# Nanobody mutations against a Variovorax DUF5329 protein

Target, a DUF5329 domain-containing protein from Variovorax (possibly one domain of it): MNLIRFLQRLLATTAVALCVAGLAYATPSPSEQKVIETLIERVADHKSMKFMRNGEEHDAAEAARHLRAKYDHFKDKIVTAEDFIRLCGTRSEVTKVPYKVRTANKGTRNSADFLHEELRQVRRQAKV

Starting nanobody (VHH): QVQLVESGGGLVQSGDSLRLSCTASGRISDLNVIGWYRQAPGKRRELVADIFSSGKLAYADSVKGRFTISRDNTKDTVYLQMNSLKPEDTAVYYCNAEDPRDGAEYWGKGTQVTVSS

Modelled complex:
């Protein structure tokens, strides 16, 4: 009787500690970190792309810089590349205005839509 | 709103060194990135060097090994040490920072760097 109650209390204590520890470590896995970094590198390589933020146009290198900066800032809240796109590449958190991209010959579209297309390509290449 | 003030520009000879400073009116540790752009006459503005909120650094390929970015959070100041200067480094150098919440950019007025041959 006492041994079973002791083990039950020990298991409950361990489960609570693991849950708290797990909540404190919201970071991407090594493979997901590589996906996110590859996505940012692909953005930097779209030399003809323009990134519209706060009424200003930015080139591909500036867009990649912005994404790296927000990724670094939000790192403790990002687990997946989808989290990265939502937190870093989608909109101003102050104005709620969506970020836009303009590619040569394709007009203006939401940055999030462009990044999800790039992410699908990155994930397909990883699955060989 | 953050204000950025550059100093340290000037006229130097090829091979010389200069140190630029950028002092912020707010905490630079609260910005997601702070760094340097440059713009030469008739050219687009280009990234030179960045320091991210984590302390990670990035450099343009054209300046790697010659330029070093650093910060002093107690003075809210970012430095650009420019060694082995070349005539192609001639530009107005601008301090730039981003606010993490809205991606708003803050720009200094710029400081002229002129490198004679």
């Amino acid at each position: 009787m006492n041994l079973i109650r002791f083990l039950q209390r020990l298991l409950a204590t361990t489960a609570v500690a693991l849950c708290v520890a797990g909540l404190a470590y919201a970071t991407p896995s090594p493979s997901e970190q590589k996906v996110i970094e590859t996505l940012i590198e692909r953005v930097a390589d779209h030399k003809s792309m323009k990134f519209m933020r706060n009424g200003e146009e930015h080139d591909a290198a500036e867009a990649a810089r912005h994404l790296r900066a927000k990724y670094d800032h939000f790192k403790d809240k990002i687990v997946t590349a989808e989290d990265f796109i939502r937190l870093c590449g989608t909109r101003s958190e102050v104005t709620k205005v969506p970020y836009k991209v303009r590619t040569a010959n394709k007009g203006t579209r939401n940055s999030a839509d462009f990044l999800h297309e790039e992410l699908r390509q990155v994930r397909r290449q990883a699955k060989v | 709103q953050v204000q950025l003030v550059e100093s340290g520009g000037g006229l130097v000879q090829s091979g010389d060194s200069l140190r630029l400073s950028c002092t912020a009116s707010g905490r630079i540790s609260d910005l997601n990135v702070i760094g340097w752009y440059r713009q030469a006459p008739g050219k687009r503005r280009e990234l030179v060097a960045d320091i991210f909120s984590s302390g990670k650094l990035a450099y343009a390929d054209s300046v790697k090994g010659r330029f070093t970015i650093s910060r002093d959070n107690t003075k809210d100041t970012v430095y650009l040490q420019m060694n082995s200067l070349k005539p192609e480094d001639t530009a107005v150098y601008y301090c730039n920072a981003e606010d993490p919440r809205d991606g708003a950019e803050y720009w200094g007025k710029g400081t002229q760097v002129t490198v004679s041959s």

The site centers on a helical stretch of the target from Ala61 to Phe74. Around it lie helical Glu37, strand residues including Arg53, Glu56 and His58, and loop residues including Asn54, Ser92 and Val94. The nanobody meets it with all three CDR loops and part of its framework.

All structures and binding effects here are a model's computed estimates, not measurements. Numbering is sequential along each chain and follows no antibody scheme. Mutations are always in the nanobody, and each variant is compared with the template, the best design up to that point.

## Variant 1: K56R

Lys56 in CDR2 only grazes the target's Asp72. With arginine there, the nanobody is more likely to bind, by the model. Arg56 forms salt bridges with the target's Glu37 and Asp72 and lies against Arg68 despite their like charges, while a CDR3 backbone hydrogen bond to the target's Glu93 disappears. The long, flat-ended side chain probably covers this surface better. K56R enters the template.

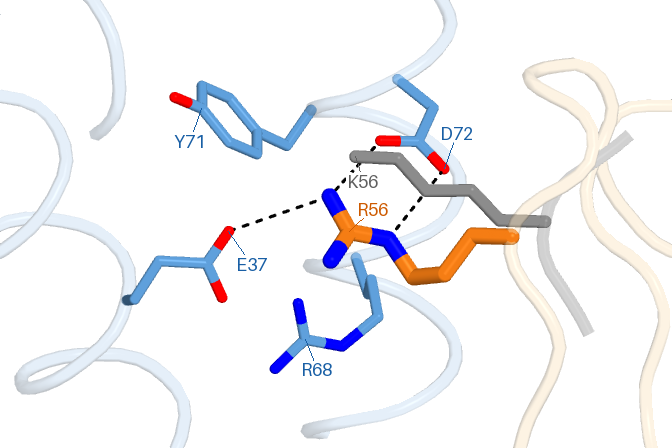
K56R near the target's Glu37, Arg68 and Asp72, with the old side chain gray, the new one orange and target residues blue. Throughout, dashed lines are the polar contacts of just the one model drawn; only those that persist from model to model count as bonds in the text.

## Variant 2: G35I/E98S

Gly35 in CDR1 brushes the target's Arg65. Glu98 in CDR3 forms salt bridges with the target's Arg53 and Arg65, and both hydrogen-bonds to and rests on His66. The pair is predicted to be severely damaging, leaving no reliable pose. Lost charge pairing or crowding by isoleucine could each be responsible.

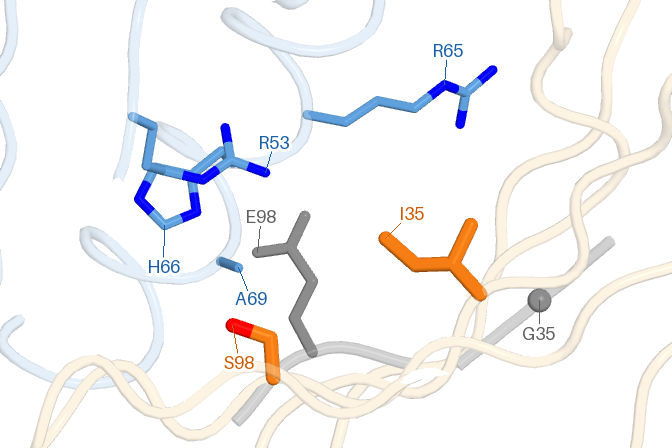
G35I/E98S with the target's Arg53, Arg65 and His66.

## Variant 3: R56E/E98D

This variant reverses the charge of Arg56, partner of the target's Glu37 and Asp72, and shortens Glu98, which reaches Arg53, Arg65 and His66. It is computed to be highly unfavorable, and the model cannot place it confidently. Glu56 in the nanobody may repel the target's acids, or Asp98 may fall short of its partners.

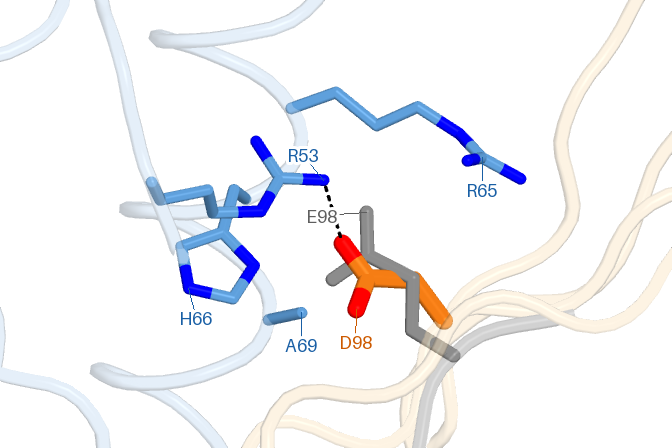
E98D beside the target's Arg53, Arg65 and His66.

## Variant 4: D50E/E98W

Asp50 in CDR2 lies against the target's Arg65 and forms a salt bridge with it, and Glu98 pairs with the same arginine. Changing both is expected to hurt badly. No convincing complex emerges, perhaps because one acid is displaced and the other replaced by a bulky neutral ring.

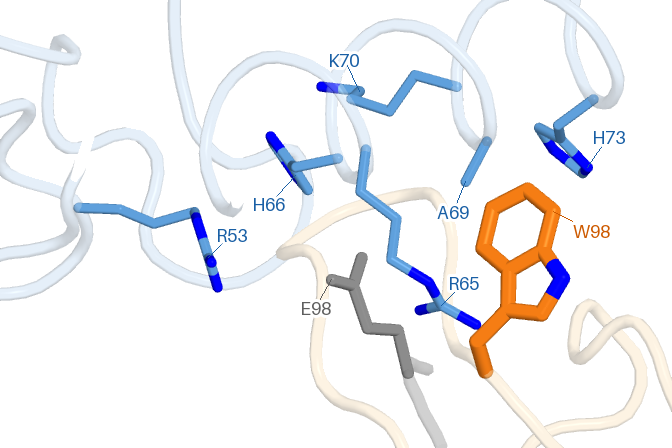
E98W among the target's Arg53, Arg65, His66 and Lys70.

## Variant 5: F52L/S53W

In CDR2, Phe52 rests on the target's Arg65, Arg68 and Ala69, while Ser53 lightly touches Asp72 and His73. By the model, this variant is far less likely to bind, and its placement is uncertain. Leucine may cover the helix less well, or tryptophan may lack room.

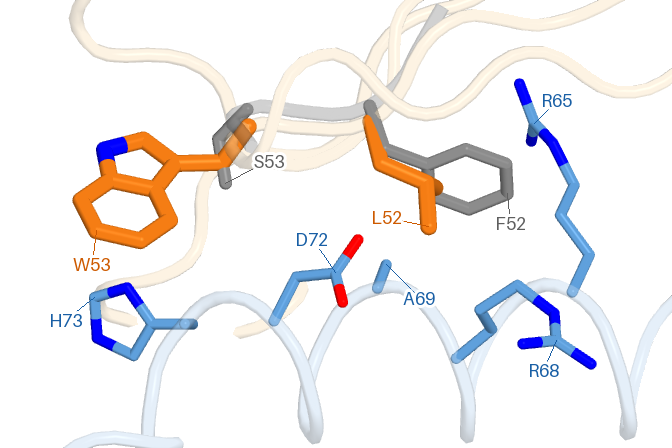
F52L/S53W laid onto the template's pose, with the target's Arg65, Arg68, Ala69, Asp72 and His73.

## Variant 6: V33Y/A104S

Val33 in CDR1 sits against the target's Arg65 and Ala69, and Ala104 in CDR3 skims Asn54. The combination is predicted to be very damaging and yields no dependable pose. Crowding by tyrosine is plausible, though this variant cannot separate the two mutations.

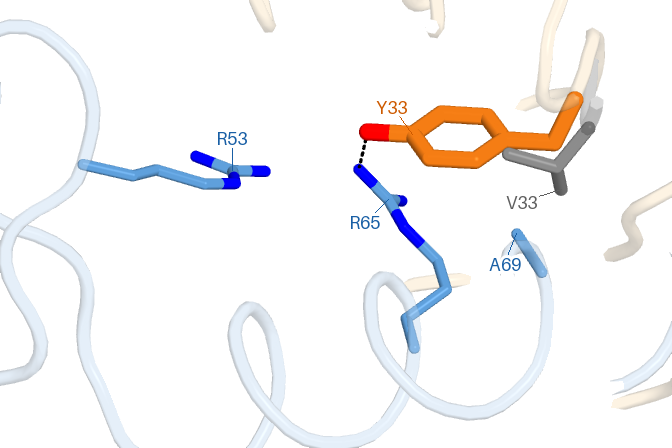
V33Y near the target's Arg65 and Ala69.

## Variant 7: E105D

Glu105 in CDR3 hydrogen-bonds to the target's His58. Shortening it is computed to be strongly unfavorable, with no trustworthy pose. Aspartate may not reach the histidine, but that contact hardly explains so large an effect.

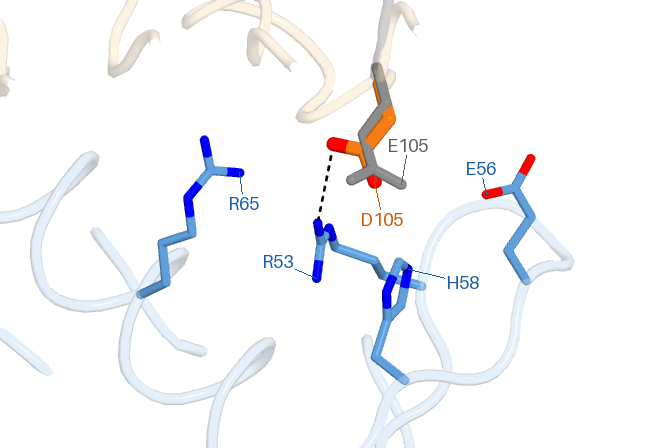
E105D with the target's Glu56, His58 and Arg65.

## Variant 8: P100V

Pro100 in CDR3 leans on the target's His73. Valine is expected to help greatly. It nestles among the target's Ala69, Lys70, His73 and Phe74, although Glu98 loses its salt bridge to Arg53 and Asp102 draws away from Val94. A branched hydrophobic side chain, freed of proline's backbone constraint, probably fills this patch better. The template gains P100V.

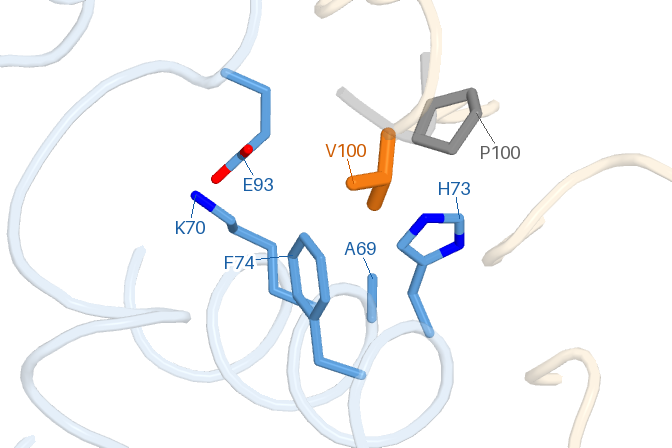
P100V with the target's Ala69, Lys70, His73 and Phe74.

## Variant 9: V33Y

Here only Val33, still against the target's Arg65 and Ala69, is changed. Tyrosine makes the nanobody much less likely to bind, by the model, and no pose is reliable. The ring seems too large for this space, which could also account for variant 6.

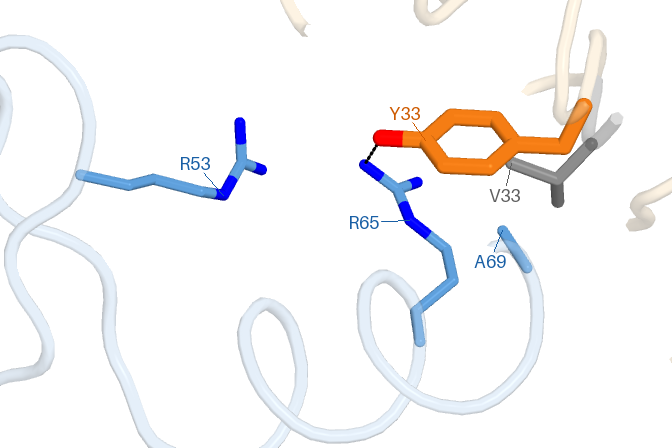
V33Y alongside the target's Arg53, Arg65 and Ala69.

## Variant 10: D102R/G103D

Asp102 and Gly103 in CDR3 each make only glancing contact with the target's Val94. Replacing both is predicted to be advantageous. Asp103 forms a salt bridge with the target's Arg53, hydrogen-bonds to Asn54 and Ser92, and rests on Val94. Arg102 stays peripheral, and Glu105 comes near the target's like-charged Glu56. The contacts suggest that Asp103 matters more, but neither mutation is tested alone. Both are carried forward.

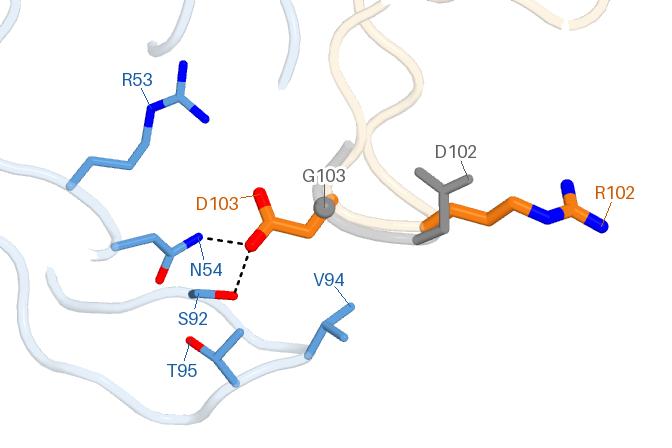
D102R/G103D with the target's Arg53, Asn54, Ser92 and Val94.

## Variant 11: D50Y

Asp50 offers the target's Arg65 both close contact and an opposite charge. Tyrosine is computed to be unfavorable. It keeps the contact without the salt bridge, and the nanobody's Arg45 loses its pairing with the target's Glu62. Glu105 now pairs with Arg65 and other framework contacts form, but these apparently do not replace an acid at position 50.

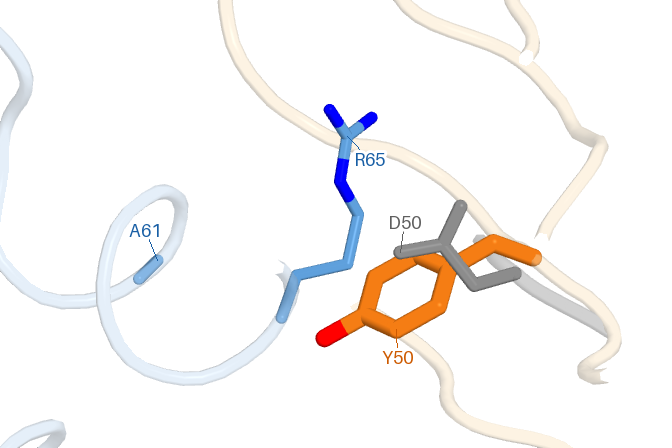
D50Y beside the target's Ala61 and Arg65.

## Variant 12: R56Y

In the current template, Arg56 pairs with the target's Glu37 and lies along Arg68. Tyrosine is predicted to be tolerated, with no clear change. It retains the Arg68 contact without the salt bridge, and the nanobody's Ser54 settles against Asp72. A large, flat group may therefore serve here with or without a charge. The template keeps Arg56.

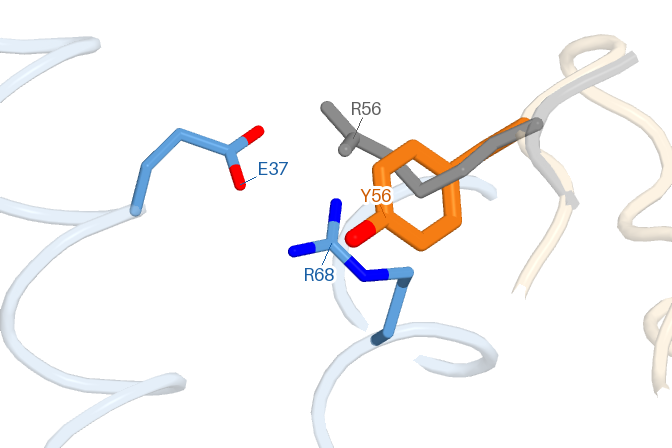
R56Y with the target's Glu37 and Arg68.

## Variant 13: R56G/D103R

Arg56 contacts the target's Glu37 and Arg68, while Asp103 engages Arg53, Asn54, Ser92 and Val94. Mutating both is expected to hurt a great deal. Gly56 makes no lasting contact, Arg103 keeps only Val94, and Glu98 no longer rests on His66. Lost packing and a positive charge near the target's Arg53 may both contribute.

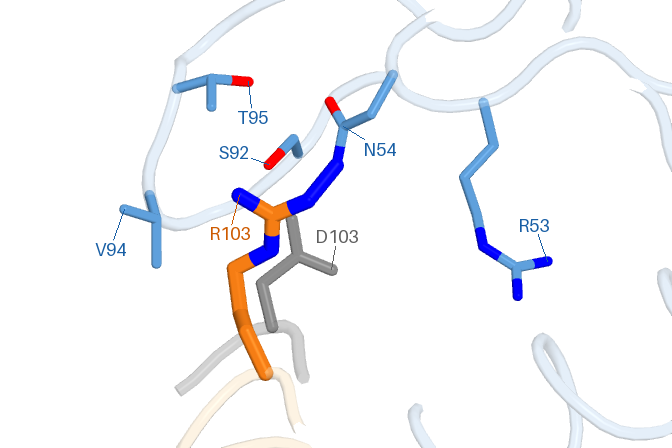
D103R with the target's Arg53, Asn54, Ser92 and Val94.

## Variant 14: G35R

Gly35 has only slight contact with the target's Arg65. The model finds the arginine variant far less likely to bind. Arg35 hydrogen-bonds to the backbone of Arg65, and Phe52 and Arg101 gain contacts, but Val33 leaves Arg65 and Tyr37 leaves Glu62. The added bulk probably shifts the nanobody along the helix, consistent with variant 2.

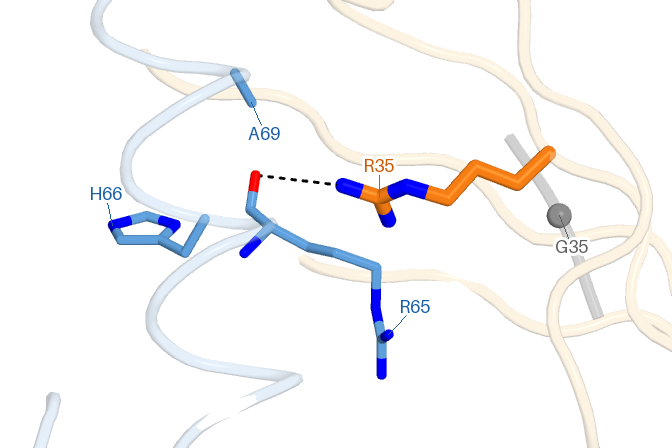
G35R near the target's Arg65, His66 and Ala69.

## Variant 15: I34Y

Ile34 in CDR1 scarcely touches the target's Arg65. Tyrosine is predicted to be damaging, though it too stays marginal to the interface. The nanobody's Asn96 loses a backbone hydrogen bond to Arg65, while Tyr37 and Glu105 gain polar contacts. These changes do not clearly explain the result, which may be indirect.

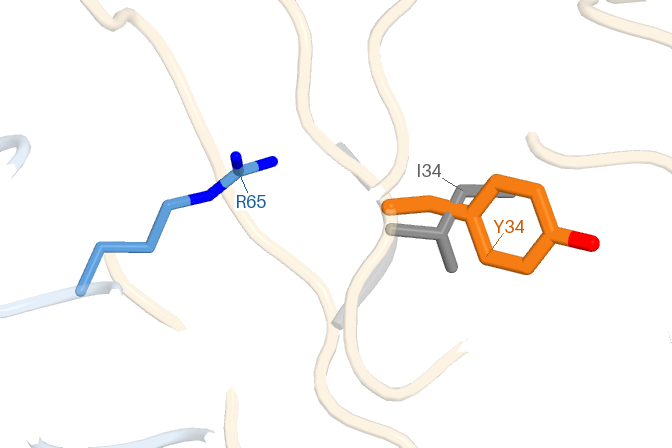
I34Y with the target's Arg65.

## Variant 16: V33W

Val33 spans the target's Arg65 and Ala69. Tryptophan is computed to be highly unfavorable. It packs only on Arg65, and although Tyr37 gains contact with that arginine, Leu47 and Asp50 lose their packing on the helix. As with tyrosine, the ring is probably too large.

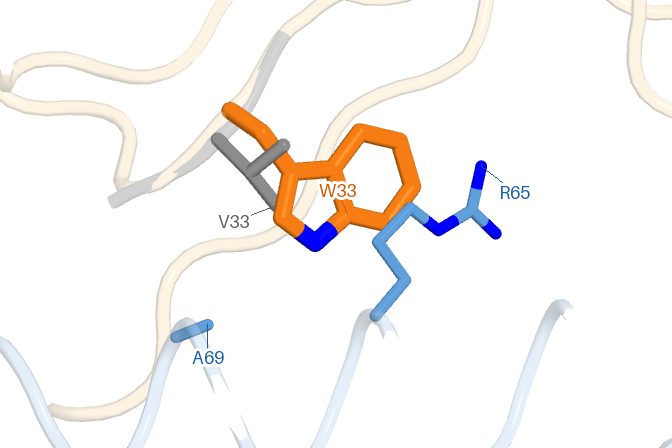
V33W beside the target's Arg65 and Ala69.

## The final design

The best design carries K56R/P100V/D102R/G103D. By the model, it is far more likely to bind than the starting nanobody, and its interface is confidently predicted.

Final sequence: QVQLVESGGGLVQSGDSLRLSCTASGRISDLNVIGWYRQAPGKRRELVADIFSSGRLAYADSVKGRFTISRDNTKDTVYLQMNSLKPEDTAVYYCNAEDVRRDAEYWGKGTQVTVSS

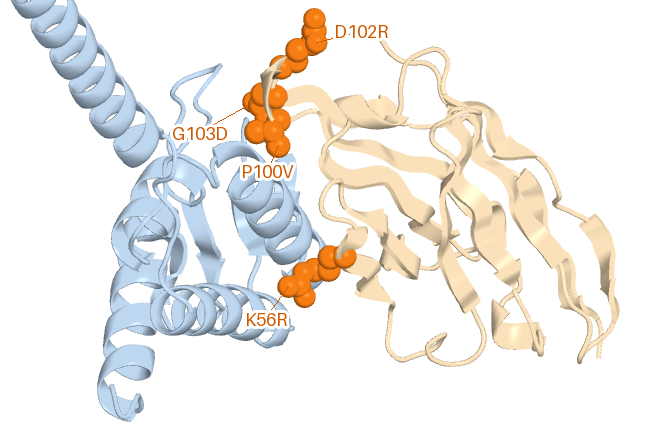
The final complex, with the target pale blue, the nanobody pale orange and the mutated side chains as orange spheres.

## What the target wants

The predictions favor a binder built around the target's Arg65. The nanobody's Asp50 and Glu98 supply negative charge, Asn96 adds hydrogen bonds, and Val33, Leu47 and Phe52 pack against it. Every variant altering Glu98 is predicted to be severely damaging, although each also carries another mutation.

Around this center, the model favors a compact hydrophobic residue at nanobody position 100, against the target's Ala69, Lys70 and His73, and arginine or tyrosine at 56, along Arg68. An acid at 103, introduced together with Arg102, appears to suit the target's Arg53, Asn54 and Ser92. Framework Arg45 pairs with the target's Glu62.

The predictions argue against large side chains at nanobody positions 33 and 35, tyrosine at 34 or 50, and shortening Glu105. More tentatively, they disfavor positive charge at 103 and glycine or an acid at 56.